Side-chain changes in a minibinder against a DUF2262 protein

The target was a DUF2262 domain-containing protein from Neisseriaceae: MTTLHILAQRHIPQITHLPDDTEETLEAECTLWAADSTLLIDSDTTPSIAALQAVSAQLAWLDQHQNAILQLIAENSRLAAPHHPQIAYTAFWLEDNASFCDFAVSAENWGEQLAECSLEDNGELSFSQISQN

The starting design was an 88-residue minibinder: LLSLLSSELLQAIFQLFRQFEDDDDEYAEVFSETGRTRIFARLIRRFLKAKARRESSDDDSDVHKRFPIFLFALRAFLRRRLRRLERR

The predicted pose of the binder on its target:
């Protein structure tokens, strides 16, 4: 178990399952929009507690702003209105005391397509692209 | 499925290279910075490890979750590196 895994378990209460591995890139499970979701955390430098607390704040924000996220996707893509949307993946890139978040939204009627979005460290939500899962 | 996953990794790499079309110096800078980061190397190793586990395992639910997240993560990481270089 790495320093990142120890600190993440302590400071990110949203983690519901952290696999027992020794990989430097953290992969874990959480719940977003009342469904299972997979998150990833990585850093080129030693993670700070402040950066991990920013991850927790970003997870809380994502969980609380489904409508804003879906509206952004609808405004920036040709995807139909989603049936049972979920956040399939989140990735958190830690730098100094900040976290940069990228995430992917899926839906039952989108087939293999994902809507990828970003949260910046200033709180700005942006649309990135449509991809294949 | 394997063909699609290989194509996605190649697409992520090709998307990085397409951003170099306008300037050879910009191309060299993006490739050098991206190829030297420890995160990029770790994501590639995790993707390859997940692919190898999938090829040797009968239980593919957990392996499938890990494998797709690393393709997503590679795309997202490369996109962020490109955006940072465009701001310079």
């Amino acid at each position: 178990m790495t320093t990142l895994h120890i600190l993440a378990q302590r400071h990110i209460p949203q983690i519901t399952h952290l696999p027992d591995d020794t990989e430097e890139t953290l992969e874990a499970e959480c719940t977003l929009w009342a469904a299972d979701s997979t998150l990833l955390i990585d850093s080129d430098t030693t993670p700070s507690i402040a950066a991990l607390q920013a991850v927790s704040a970003q997870l809380a924000w994502l969980d609380q702003h489904q409508n804003a996220i879906l509206q952004l996707i609808a405004e920036n893509s040709r995807l139909a209105a989603p049936h049972h949307p979920q956040i399939a993946y989140t990735a958190f890139w830690l730098e100094d005391n900040a976290s940069f978040c990228d995430f992917a939204v899926s839906a039952e009627n989108w087939g293999e397509q994902l809507a990828e979005c970003s949260l910046e460290d200033n709180g700005e939500l942006s649309f990135s692209q449509i991809s294949q899962n | 499925l394997l063909s699609l996953l290989s194509s996605e990794l190649l697409q992520a790499i090709f998307q990085l290279f397409r951003q170099f079309e306008d300037d050879d110096d910009e191309y060299a800078e993006v490739f050098s910075e991206t190829g030297r980061t420890r995160i990029f190397a770790r994501l590639i190793r995790r993707f390859l490890k997940a692919k190898a586990r999938r090829e040797s395992s009968d239980d593919d639910s957990d392996v499938h979750k890990r494998f797709p997240i690393f393709l997503f993560a590679l795309r997202a990481f490369l996109r962020r590196r490109l955006r940072r270089l465009e701001r310079r």

The site lay across the target's strands and nearby loops, where hydrophobic residues such as L40, Y89 and W93 sat among acidic ones such as E27, D102 and E116. The binder met it with helices 3 and 4. All structures and outcomes described here were computed, not measured.

Each candidate was built from the incumbent, the best design so far, and its changes were kept only if it became the new incumbent. Changed residues belong to the binder, and the partners they touched belong to the target.

Candidate 1 carried L43F+R84Q. L43 had rested against the target's W93, and R84 had formed a salt bridge with E95. The pair was predicted to be deleterious. F43 only grazed W93, Q84 had no lasting partner, and binder residues I39 and R42 lost some packing. Either the added bulk or the missing charge could have been responsible.

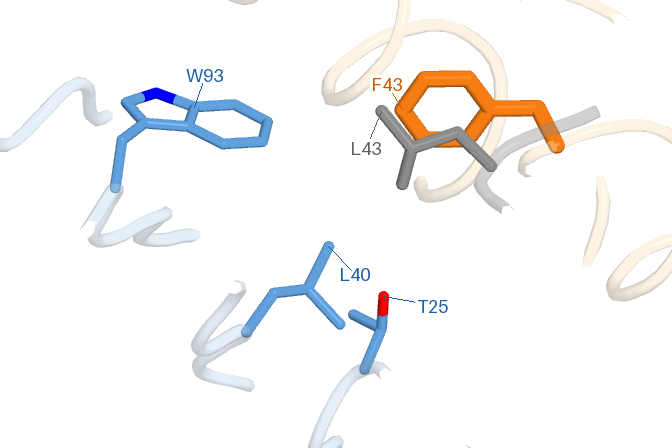
L43F near T25, L40 and W93, with the old side chain gray, the new one orange and target residues blue. In every panel, a dashed line is a polar contact in that particular model; the description keeps to bonds found in a majority of the models.

Candidate 2 combined L10F+T37S+K65H+I69F. L10 had no regular contact, T37 brushed D44, K65 brushed E29, T38 and Y89, and I69 lay against T38, L40 and Y89. It came out ahead in the prediction and became the incumbent. In the binder's loop, S37 hydrogen-bonded to D44, while on helix 4 F69 added contacts with E27 and L39. F10 and H65 made little or no contact, and binder P68 lost its packing against Y89. The larger ring at 69 plausibly covered the hydrophobic patch better, although no change was tested alone.

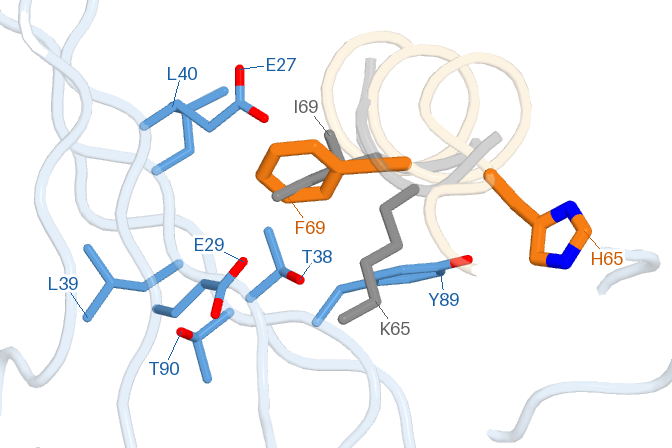
I69F and K65H beside target residues E27, T38, L39, L40 and Y89.

Candidate 3 made F70S+R75H on helix 4. F70 had leaned on E27 and L40, while R75 paired with E116, touched Q129 and hydrogen-bonded to S131. The result was far inferior by the score, and the binder could not be placed reliably. Serine offers little hydrophobic surface and histidine is short and mostly uncharged, so both changes may have contributed.

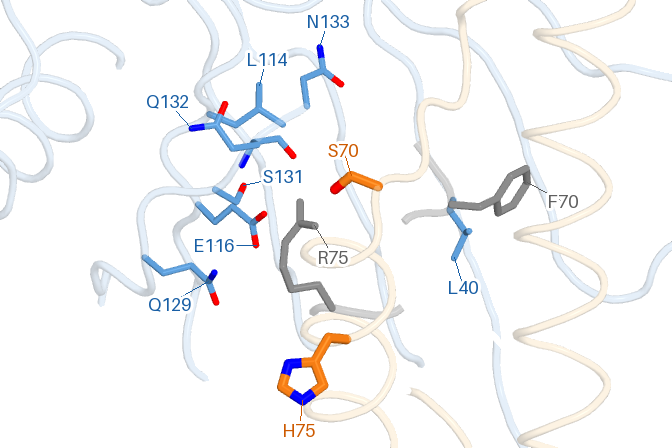
R75H and F70S overlaid on the earlier pose, near target L40, E116, Q129 and S131.

Candidate 4 introduced F77M+R84K, at positions that had packed against W93 and paired with E95, respectively. These changes were expected to hurt. Yet M77 still met W93 and K84 kept the salt bridge, so the contacts did not explain the loss.

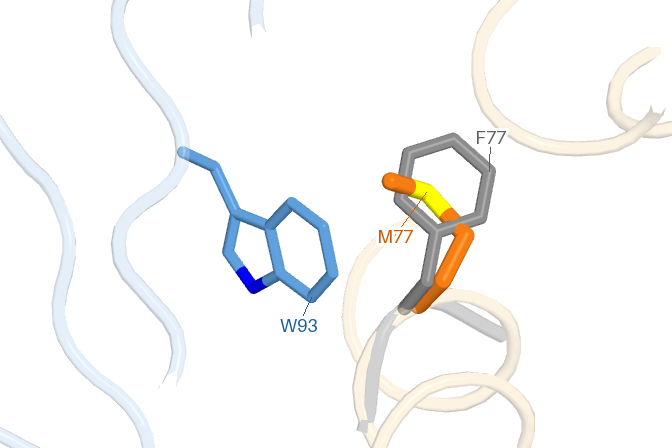
F77M next to the target's W93.

Candidate 5, R66V+R75N+R79Q+R83K, replaced helix 4 arginines that had formed salt bridges: R66 with E27, R75 and R79 with E116, and R83 with E120. It fell far behind in the prediction, with no dependable model of the complex. Only K83 remained positive, probably leaving the helix poorly matched to the acidic surface.

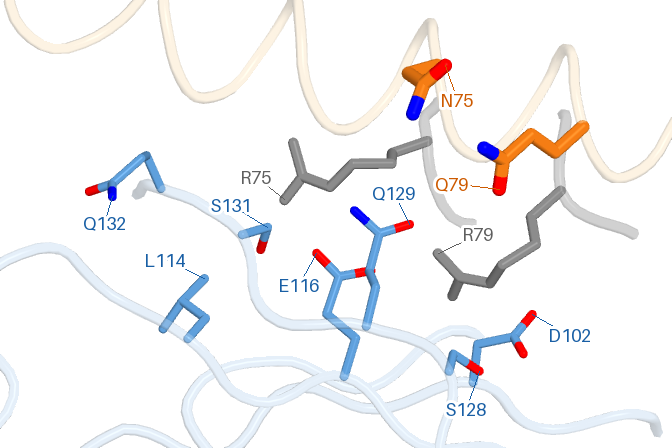
R75N and R79Q superimposed on the earlier pose, with target E116, S128, Q129 and S131.

Candidate 6 carried F70I+F77Y, where F70 had touched E27 and L40, and F77 had touched W93. The pair was predicted to be neutral, and the incumbent stayed. Y77 still met W93, whereas I70 had no persistent contact. Elsewhere, binder R46 gained packing against T25 and E27, and R75 lost its packing against Q129. A ring at 70 thus appeared dispensable, at least in this combination.

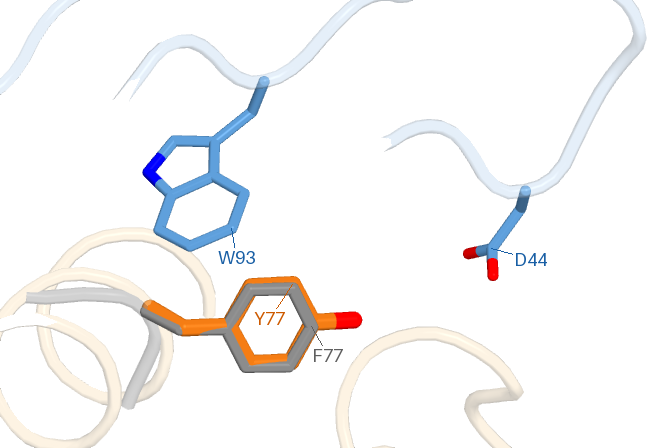
F77Y with target residues D44 and W93.

Candidate 7 combined L43F+K49H+F69K+R79Y. L43 had met W93, K49 had grazed E23, F69 had covered the patch around L40 and Y89, and R79 had bonded to E116, S128 and Q129. The set was expected to hurt badly. No trustworthy arrangement emerged, perhaps because a charge was placed on a hydrophobic patch while another was removed from beside E116.

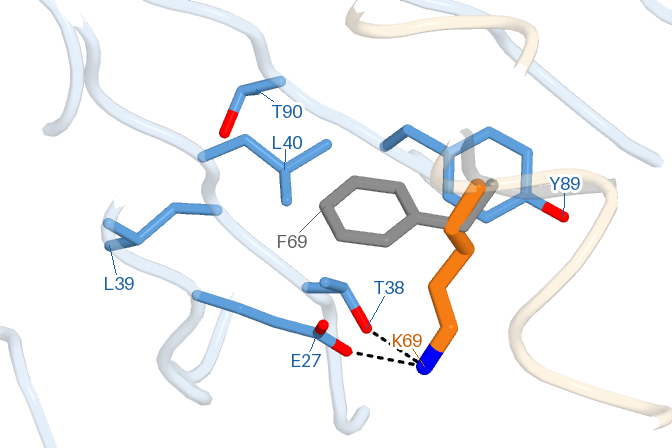
F69K among target residues T38, L39, L40 and Y89.

Candidate 8 made K49Q+P68M+F69Y+A73D. K49 had lightly touched E23, P68 sat against N133, F69 lay over L40 and Y89, and A73 just reached L40 and W93. This was predicted to be strongly deleterious, and the binding geometry was left uncertain. Aspartate facing hydrophobic residues on an already acidic target was one plausible cause.

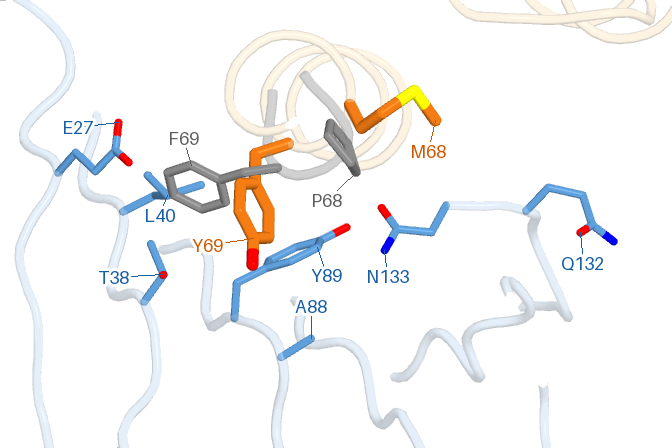
F69Y and P68M near target L40, Y89 and N133.

Candidate 9 introduced F69M+F72Y+F77G+R80Y. F69 had covered L40 and Y89, F72 a broad patch including A91, F103 and A104, and F77 the side of W93. R80 had met F100, the C101 backbone and the charge of D102. By the score the candidate was greatly inferior, and its placement was unresolved. Disturbed packing, a lost salt bridge and a helix-weakening glycine were all possible reasons.

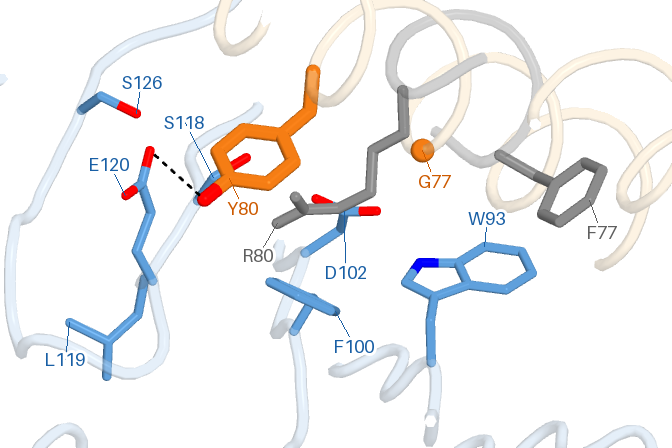
R80Y and F77G facing target W93, F100 and D102.

Candidate 10 was R46N+H64I+F72L+A73S. R46 had paired with D21 and E27, H64 had no regular partner, F72 filled the patch around A91, and A73 skimmed L40 and W93. The prediction put it far behind and gave no reliable complex. Leucine may have underfilled the space left by F72, but the other changes could also have mattered.

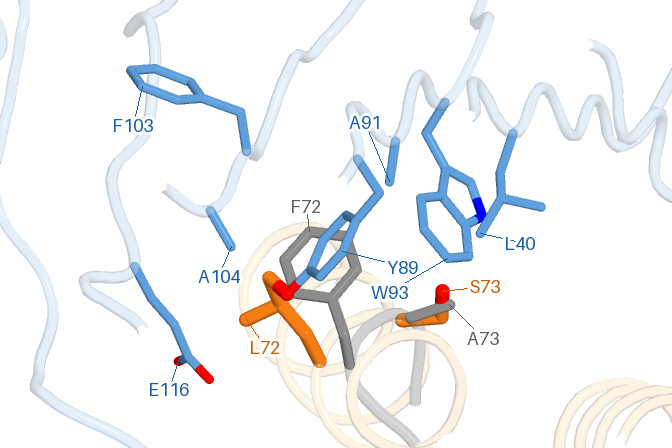
F72L and A73S with target L40, Y89, A91, W93 and A104.

Candidate 11 carried R46Y+F70L+R75N+R79S. R46 had bridged to D21 and E27, F70 had met E27 and L40, and R75 and R79 had shared E116. These changes were expected to hurt severely, and no convincing docking was found. Since a similar aliphatic residue at 70 had been tolerated in candidate 6, the lost positive charges seemed the likelier cause.

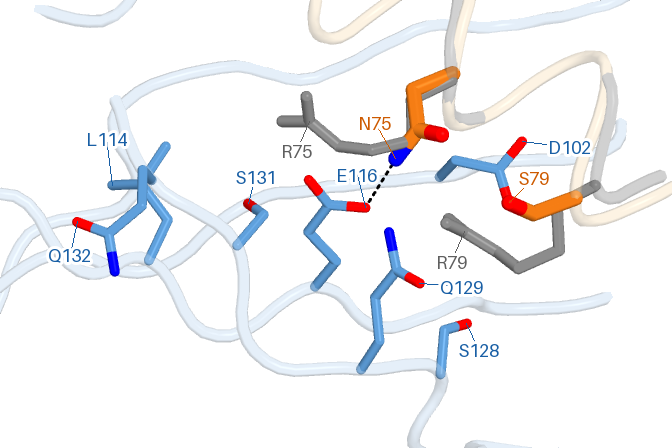
R75N and R79S opposite target E116, S128, Q129 and S131.

Candidate 12 combined R46D+P68H+F70N+R80M. The old residues had reached, in order, D21 and E27, N133, E27 and L40, and the stretch from F100 to D102. It was predicted to be highly deleterious, with the binder's position in doubt. D46 probably repelled the nearby acids, while M80 could not replace a salt bridge.

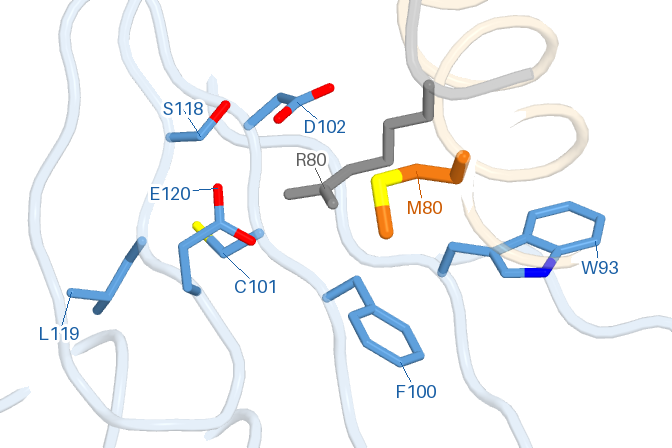
R80M beside target F100, C101, D102 and E120.

Candidate 13 made R66F+A73S. R66 had paired with E27, and A73 had made glancing contact with L40 and W93. The candidate came out far behind, without a credible predicted complex. Losing the charge at 66, or adding a hydroxyl beside hydrophobic residues, might have accounted for this.

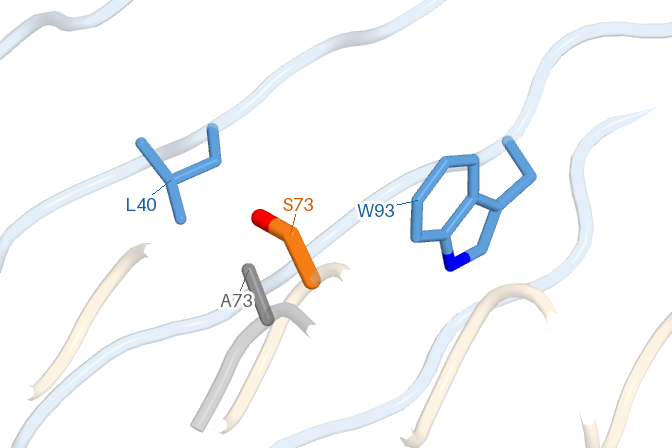
A73S near the target's L40 and W93.

Candidate 14 introduced R46K+P68S. On helix 3, R46 had paired with D21 and E27 and lain against E23, while on helix 4 P68 had touched N133. The pair was predicted to be beneficial, and this candidate became the incumbent. K46 formed salt bridges with E23 and E27 and rested on T25. S68 hydrogen-bonded to N133 and met Y89, although binder F69 lost contact with E27. The rearranged salt bridges, the new hydrogen bond or the removal of a helical proline could each have helped.

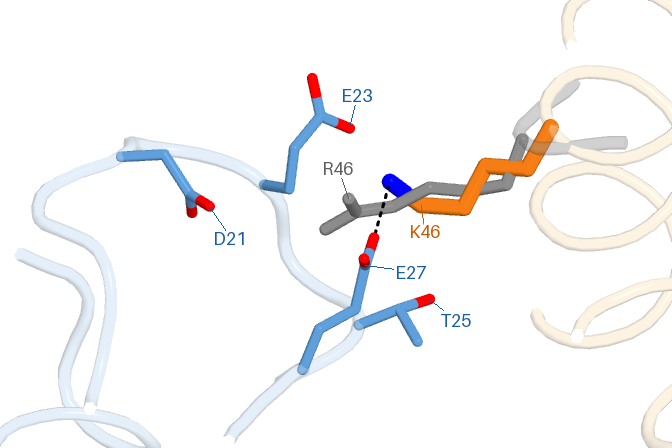
R46K among target D21, E23, T25 and E27.

Candidate 15 carried Q19S+L48G, on helices 1 and 3, where neither residue had consistently touched the target. It finished about level in the prediction and was not kept. The new residues also lacked steady contacts, which probably explained the indifference.

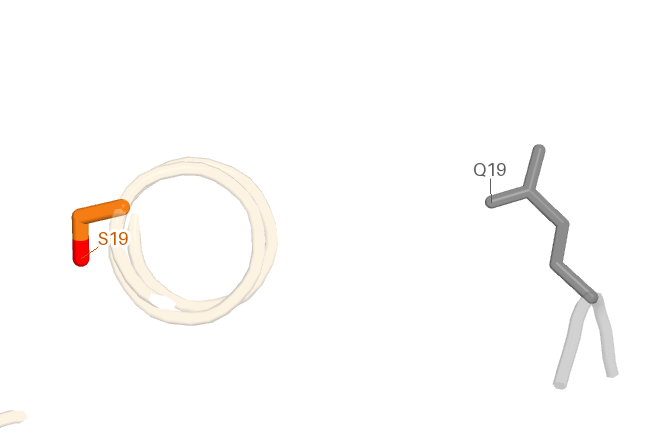
Q19S with the old binder laid onto the new pose and no target residue close enough to draw.

Candidate 16 was Q19S+I44V, again at positions without lasting target contacts. It was predicted to be neutral, so the incumbent remained. Neither new residue engaged the target, and binder R83 lost a hydrogen bond to S128 at little apparent cost.

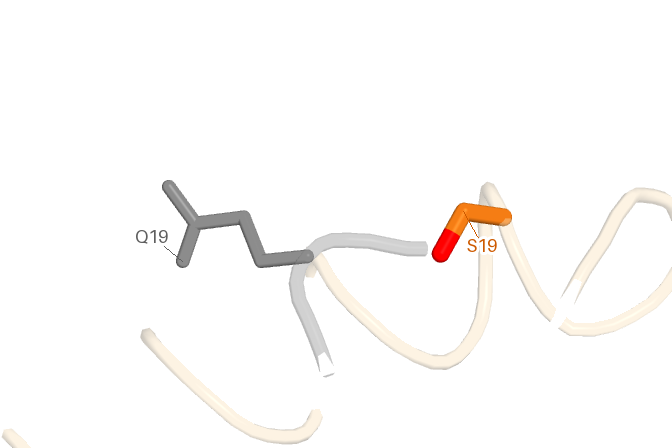
Q19S after overlaying the old binder on the new pose, with no target residue nearby.

Candidate 17 made R38K+R66Y. R38 had paired with E24 and made a backbone hydrogen bond to D44, and R66 had paired with E27. It proved far inferior by the score. K38 kept the salt bridge, but Y66 offered E27 only packing and a hydrogen bond. Binder residues 37 to 39 all lost their hydrogen bonds to D44, while I39 gained contact with L40, and R42 with D21 and E23. This suggested a shifted interface whose new contacts did not make up for the losses at D44 and E27.

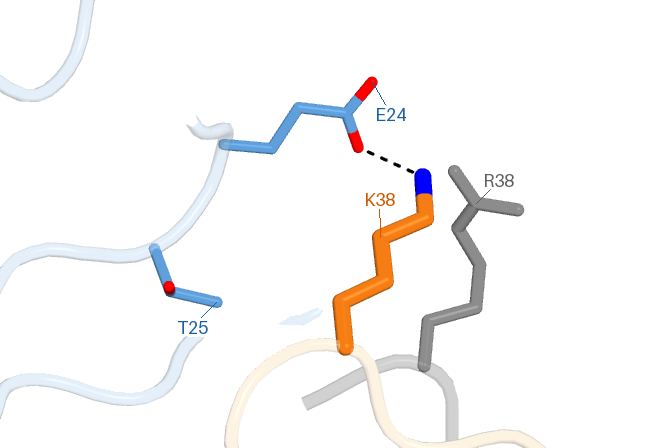
R38K near target E24 and T25, with the old binder laid onto the new pose.

Candidate 18 combined S37P+I39R+K46R+A76L. S37 had hydrogen-bonded to D44, I39 had nestled against D42, S43, D44 and W93, K46 had paired with E23 and E27, and A76 had touched D102. The set was expected to hurt greatly, and no reliable placement was obtained. Proline lacks serine's hydroxyl, and larger residues at 39 and 76 may have crowded the interface.

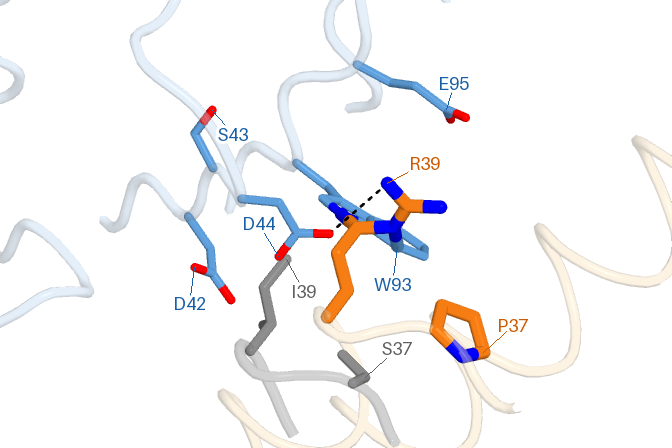
I39R and S37P beside target D42, S43, D44 and W93.

The best design overall was candidate 14, which carried L10F+T37S+R46K+K65H+P68S+I69F and came out far ahead of the start in the prediction. Its sequence was: LLSLLSSELFQAIFQLFRQFEDDDDEYAEVFSETGRSRIFARLIRKFLKAKARRESSDDDSDVHHRFSFFLFALRAFLRRRLRRLERR

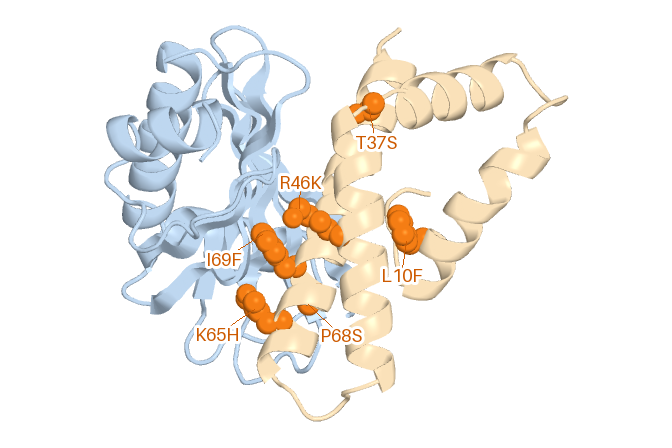
The whole final complex, with the target pale blue, the binder pale orange and side chains that differ from the start as orange spheres.

The predictions favored a hydrophobic center bordered by positive charge, although every change was tested alongside others. At the center, binder F69 and F72 covered the target's strands around L40, Y89 and A91, while I39, L43 and F77 gathered on W93. Small alanines seemed to suit 73 and 76, and isoleucine at 70 with tyrosine at 77 was tolerated. Around them, binder R38, R42, K46 and R66 met the target's acids from E23 to D42, while R75, R79, R80, R83 and R84 met E116, D102, E120 and E95. Serines at 37 and 68 supplied hydrogen bonds to target D44 and N133. The predictions disfavored combinations that stripped away those positive charges, put charged residues at 39 or 69 or polar ones at 73, replaced F72, or broke the hydrogen bonds to D44.